A tyrosine sits on one helix of this alphaproteobacterial hemin receptor, offering both an aromatic ring to lean against and a hydroxyl for hydrogen bonding. Nearby lie valine, isoleucine and leucine side chains, mixed with polar and charged ones. This is the target site for a 72-residue minibinder. None of the binders here has been made or tested; structures and outcomes alike are computed.

The target: MTPDQIALVKSTFVYAIPISDAVATDFYDRLFAQCPHLRAMFAKDMAAQRQKLMLTLTAIVTDLDNLDRLVPMVTELARRHVGYGVRDEHYAPVATALIETLRQALGARFTPAVEAAWGAAYGVLSNAMIQAVRMAA

The starting binder: MAFRLKEDVSPETAQRILRALRRLFLAFAEDDEEEARRLLEELAELGLEVDPEKIRAEVERNREAVRRGRYQ

A model of the two together, with the target as the first chain:
Amino acid sequence: MTPDQIALVKSTFVYAIPISDAVATDFYDRLFAQCPHLRAMFAKDMAAQRQKLMLTLTAIVTDLDNLDRLVPMVTELARRHVGYGVRDEHYAPVATALIETLRQALGARFTPAVEAAWGAAYGVLSNAMIQAVRMAA
Amino acid sequence: MAFRLKEDVSPETAQRILRALRRLFLAFAEDDEEEARRLLEELAELGLEVDPEKIRAEVERNREAVRRGRYQ
Repeated sequence: MTPDQIALVKSTFVYAIPISDAVATDFYDRLFAQCPHLRAMFAKDMAAQRQKLMLTLTAIVTDLDNLDRLVPMVTELARRHVGYGVRDEHYAPVATALIETLRQALGARFTPAVEAAWGAAYGVLSNAMIQAVRMAA
Repeated sequence: MAFRLKEDVSPETAQRILRALRRLFLAFAEDDEEEARRLLEELAELGLEVDPEKIRAEVERNREAVRRGRYQ
């Protein structure tokens, strides 16, 4: 990711914060429509799960330019997702759900440059999660 | 809604908002009232209004996650 892309992710995510519950609701609705079987992996308390998603995204976005803090956080996240049964093939449906949720939430602010920046951010996150699982023997 | 953003933000302001907000979550999880008050004032100056009762309830529901390393 470039510094400009990191700045775009941070500045646009701030606009999602006031509507966090709607953003998280839309995300899980899209994800479960695409992958209904994933519902069982996340589905005990969806209100708590939506809050956890937004807390996690805030932390990740805050540290996109701070690898010393980002890598341990992503490693822990990856290990928990393996425990839930998440596999490498699930990262693409998650990316689709995330990008479309942000497109709807950000409206005119979701320019092609902003979309590319979020795509790059998710690419970094998902690759780091996949690598963390492969190295954690 | 727990948050209201008053105006457009620069990239520098956005980073400051995100850092302050993450610190606010931790302050509530640690019951550090003085730090929470300071961060609420900082966030208000940056243009993000926060409903502290709603955020406190949200953090309480997720306290273990906040304390154990979501922020390391």

In the starting model, the binder's first strand and following loop cover target Val14, Tyr15, Ile17 and Pro18. Its first helix runs across the site, and its third reaches target Gln51 and Leu55. Each candidate is built from the best design so far, the parent sequence, and compared with it.

Assuming the binder acquires glutamine in place of Leu18, the complex is predicted to be less stable. This first-helix leucine nestles among target Lys10, Phe13, Val14 and Thr62. The candidate yields no reliable pose, but a polar amide probably suits that largely greasy spot poorly. Leucine stays.

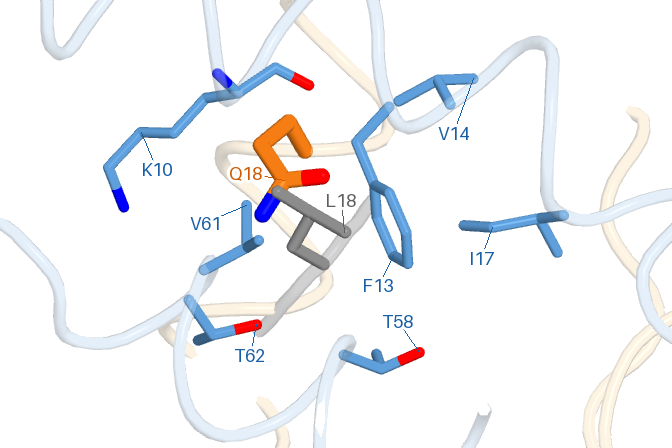
Glutamine (orange) in place of Leu18 (gray), with target residues in blue, including Lys10, Phe13, Val14 and Thr62. The close-ups each come from a single predicted structure, whose polar contacts are dashed; the text follows the consensus of the predictions, so the two can differ.

Aspartate in place of Ile17: a worse binder, by prediction. The binder's isoleucine, also on the first helix, rests against target Val14. With aspartate, the binder cannot be placed with confidence, plausibly because covering a charge with a hydrophobic surface is costly.

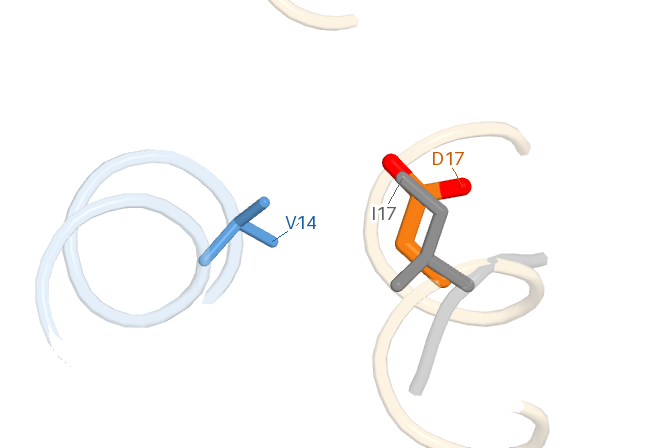
Aspartate in place of binder Ile17, beside target Val14.

The candidate with glutamate in place of Ile17 is expected to bind the target worse. Its pose is again uncertain. A longer acid offers no rescue, which suggests that the trouble beside target Val14 is charge more than reach. Isoleucine is retained.

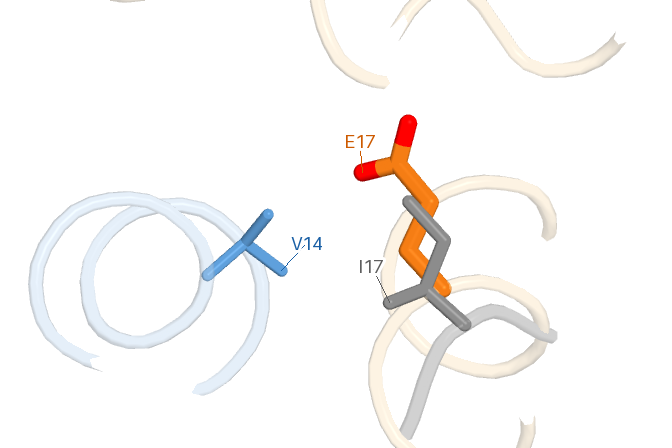
Glutamate in place of binder Ile17, beside target Val14.

With proline in place of Asp8, the binder's modelled grip is tighter than before. The loop aspartate has a hydrogen bond to target Tyr15 and a salt bridge with target Arg109, whereas proline only grazes the tyrosine. However, binder Glu7 takes up contact with both, and binder Leu5 reaches target Pro18. Proline restricts the backbone and may hold the loop in a useful shape. This becomes the parent sequence.

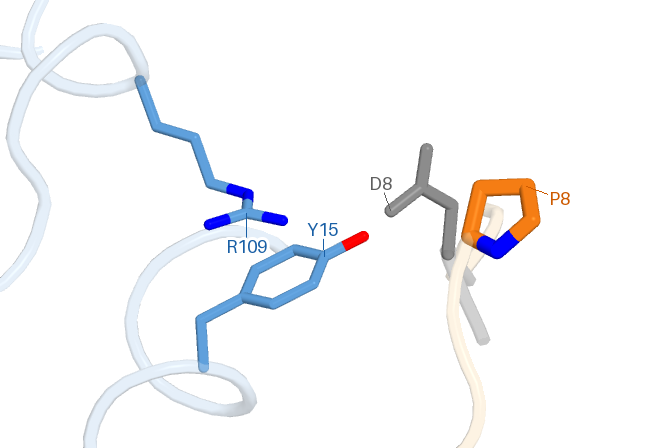
Proline in place of Asp8, with target Tyr15 and Arg109.

Set against the parent sequence, methionine in place of Leu21 gives indistinguishable predicted binding. Either hydrophobic side chain reaches from the first helix to target Ile17. Contacts gained along that helix may offset others lost in the strand and loop. The swap is not kept.

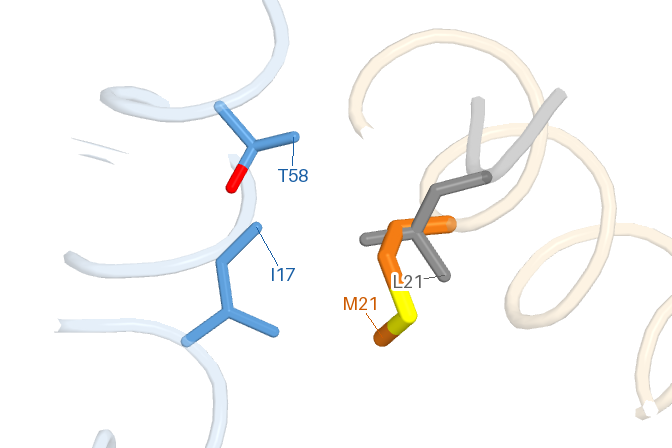
Methionine in place of Leu21, with target Ile17 and Thr58.

Give the binder serine in place of Gln15, and the computed complex is more stable. Both first-helix residues hydrogen-bond to target Lys10, but serine drops glutamine's packing against it. The contacts don't explain the gain, though a shorter side chain may cost less to immobilize. Serine is carried forward.

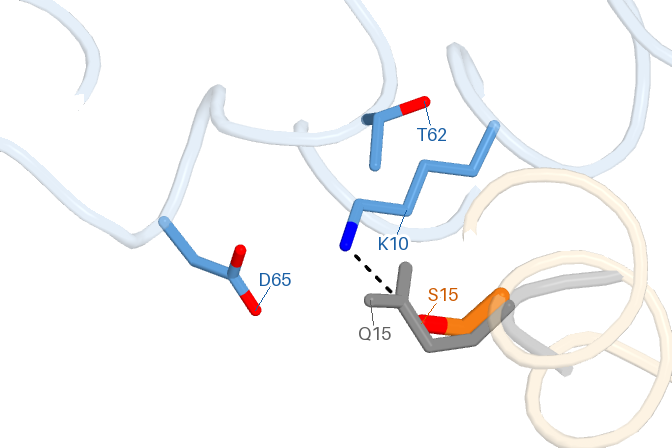
Serine in place of Gln15, with target Lys10, Thr62 and Asp65.

Histidine in place of Phe3, together with valine in place of Asn62: a far worse predicted binder. In the parent sequence, the strand's phenylalanine covers target Ile17 and Pro18, while the third-helix asparagine hydrogen-bonds to target Gln51 and touches Leu55. No trustworthy pose emerges. A more polar ring, a missing amide or both could be responsible, and both swaps are dropped.

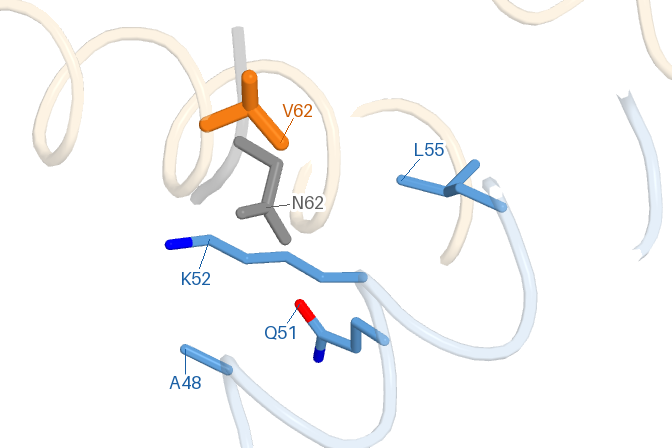
Valine in place of Asn62, overlaid on the earlier design's pose, with target Ala48, Gln51, Lys52 and Leu55.

The candidate with methionine in place of Glu58 is predicted to bind better. From the third helix, glutamate lies against target Gln51; methionine keeps that contact and adds target Leu55, a natural partner for a flexible nonpolar chain. Binder Arg22 also settles against target Thr62. Methionine joins the parent sequence.

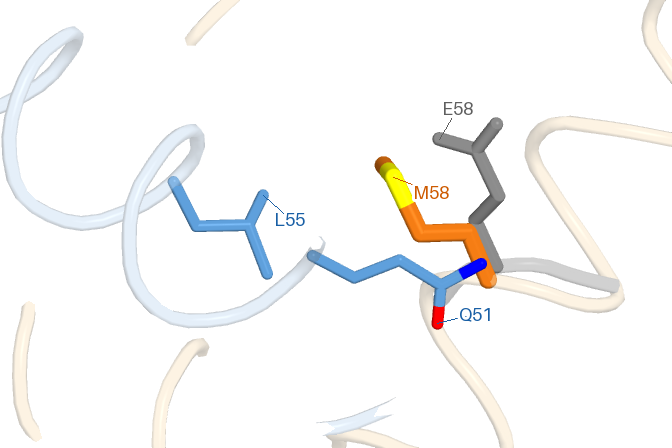
Methionine in place of Glu58, with target Gln51 and Leu55.

With proline in place of Val9, the expected grip is looser. This loop position still touches target Val14 and Tyr15, but its backbone hydrogen bond to the tyrosine disappears, probably because proline has no backbone NH to donate. Binder Leu5 and Glu7 lose contacts too, despite gains nearby. Valine stays.

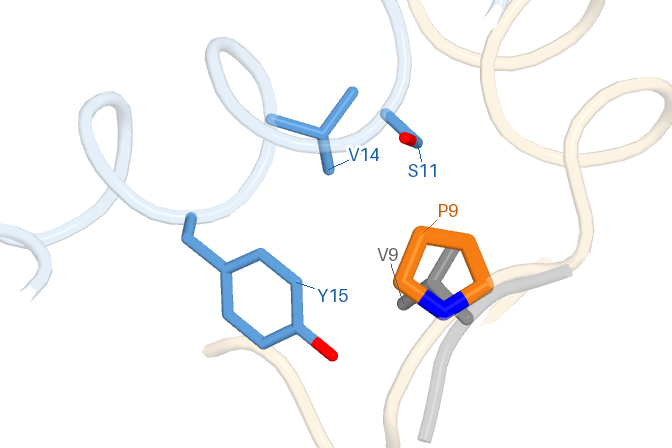
Proline in place of Val9, with target Ser11, Val14 and Tyr15.

A candidate with tyrosine in place of Arg22 and histidine in place of Arg68 roughly matches the parent sequence in computed binding. On the first helix, tyrosine still touches target Ala59 but gives up a hydrogen bond to its backbone, contact with Thr62 and a salt bridge with Asp63. The swaps also remove positive charges near target Arg69 and Arg80, so losses and relief may cancel. Neither is kept.

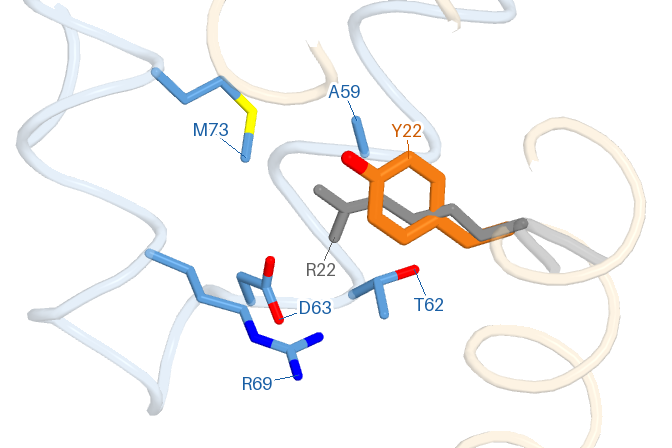
Tyrosine in place of Arg22, with target Ala59, Thr62, Asp63 and Arg69.

If the binder takes arginine in place of Phe3, the complex is predicted to be less stable. The ring's packing on target Ile17 and Pro18 is lost, and arginine finds no lasting partner. Other binder residues move onto that isoleucine, but apparently cannot replace a hydrophobic ring. Phenylalanine remains.

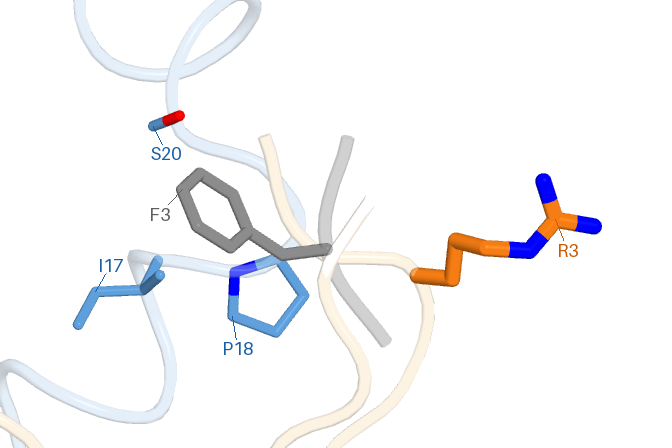
Arginine in place of Phe3, with target Ile17, Pro18 and Ser20.

Tryptophan in place of Pro8: a worse binder in the model. For all its bulk, tryptophan only brushes target Tyr15, as proline does, and the binder's Leu5 and Glu7 contacts that arrived with proline vanish. That fits the idea that this position works through loop shape. Proline stays.

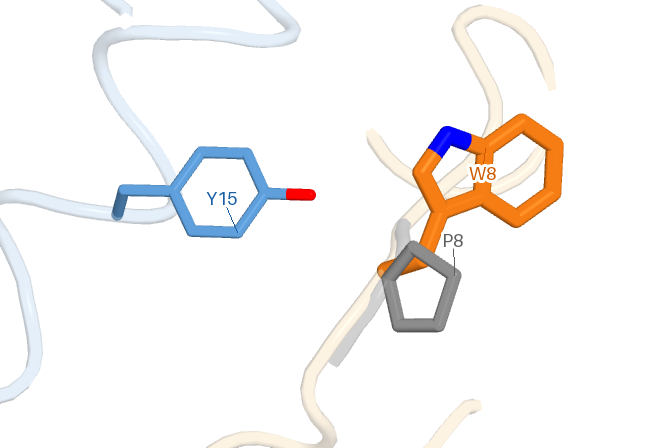
Tryptophan in place of Pro8, beside target Tyr15.

The candidate with phenylalanine in place of Tyr71 is expected to bind about as well. This third-helix residue leaves target Met73 for Leu55, Thr56 and Ala59, adding a backbone hydrogen bond to the threonine. Binder Arg22 and Val66 lose contacts, perhaps evening the trade. The parent sequence stands.

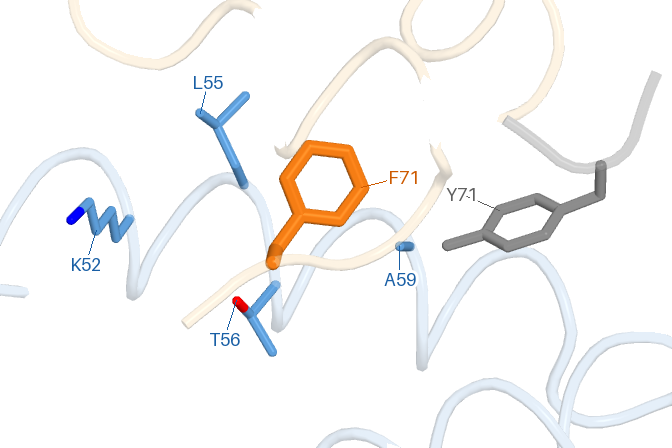
Phenylalanine in place of Tyr71, with the old binder overlaid on the new pose, near target Leu55, Thr56 and Ala59.

With glutamine in place of Asn62, the predicted grip is tighter. Glutamine preserves the hydrogen bond to target Gln51 and the contact with Leu55, while also bonding to the backbone of target Ala48 and leaning on Lys52. An extra methylene seems to bring the same amide chemistry within reach of more partners. The swap is adopted.

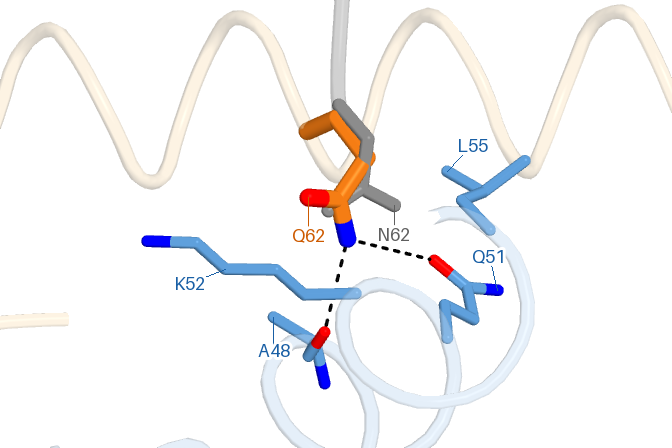
Glutamine in place of Asn62, with target Ala48, Gln51, Lys52 and Leu55.

Compared with the parent sequence, glutamate in place of Arg70 leaves computed binding much the same. Near the binder's end, arginine has no stable partner, while glutamate touches target Ala43. An alanine offers nothing to pair with a charge, which may be why the reversal matters little. Arginine stays.

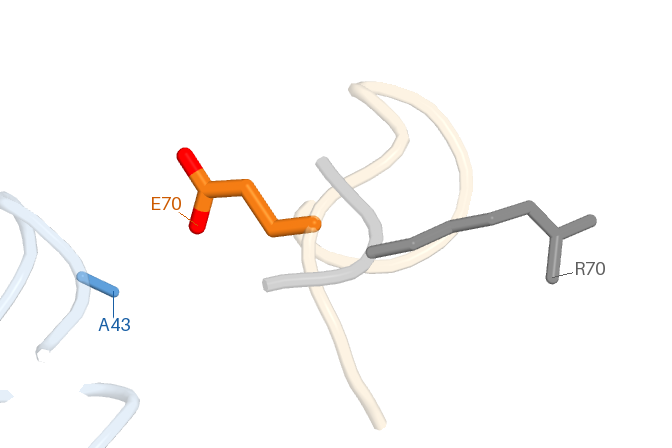
Glutamate in place of Arg70, beside target Ala43.

Assuming the binder acquires methionine in place of Glu7, the modelled complex is about as stable as before. The loop loses glutamate's contact with target Tyr15 and its salt bridge with Arg109. Either these are dispensable, or gains elsewhere compensate, including a bridge from binder Arg68 to target Asp45. Glutamate is retained.

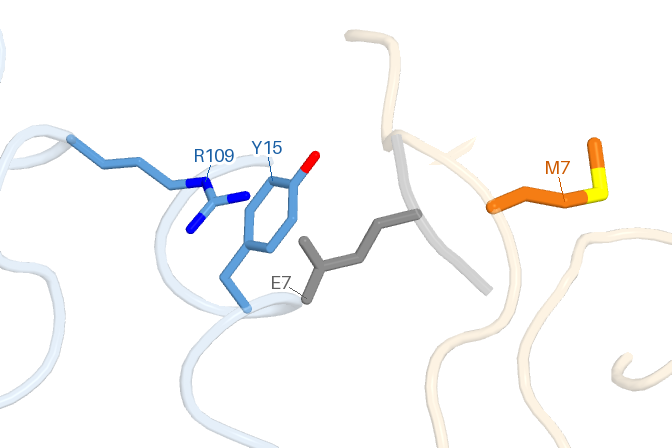
Methionine in place of Glu7, with target Tyr15 and Arg109.

Methionine in place of Ala2, plus histidine in place of Arg22: a better binder, by prediction. Neither residue at position 2 holds a target contact. Histidine keeps arginine's packing on target Ala59 and Thr62, shedding both the bridge to Asp63 and the like charge near Arg69. Binder Leu21 and Leu48 gain contacts with target Thr58 and Ile17, respectively. Less repulsion with packing preserved could explain the gain, but neither swap is tried alone. Both are kept.

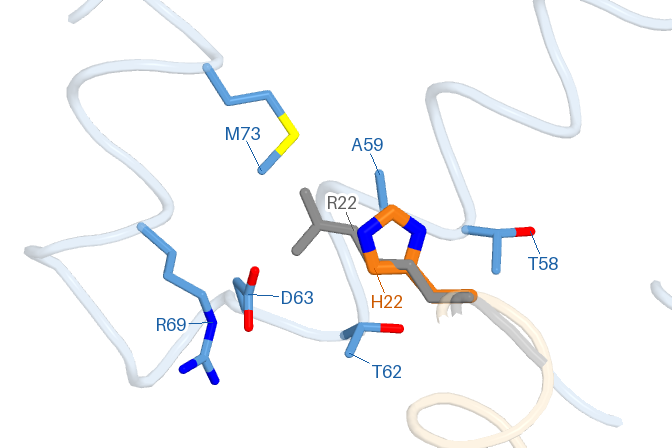
Histidine in place of Arg22, with target Ala59, Thr62, Asp63 and Arg69.

That candidate is the best overall, with a confidently modelled interface and far better predicted binding than the start. It carries Met2, Pro8, Ser15, His22, Met58 and Gln62.

The final binder: MMFRLKEPVSPETASRILRALHRLFLAFAEDDEEEARRLLEELAELGLEVDPEKIRAMVERQREAVRRGRYQ

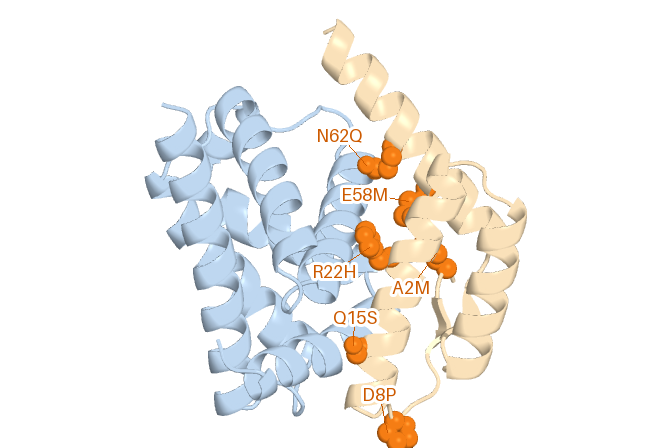
The final complex, with the target pale blue, the binder pale orange and side chains that differ from the start as orange spheres.

For this target, the predictions favor a hydrophobic center: binder Phe3 and Leu21 over target Ile17, binder Ile17 and Leu18 against target Val14, and binder Phe25, never varied, on target Leu55. In the loop beside target Tyr15, they favor proline at position 8 and a residue with a free backbone NH at 9. Toward target Gln51 and Leu55, they prefer a flexible nonpolar chain at 58 and a long amide at 62. A small polar residue suits position 15, and histidine may suit 22, though that evidence comes from a paired swap. They argue against charge at binder positions 3 and 17, a polar amide at 18, tryptophan at 8 and proline at 9.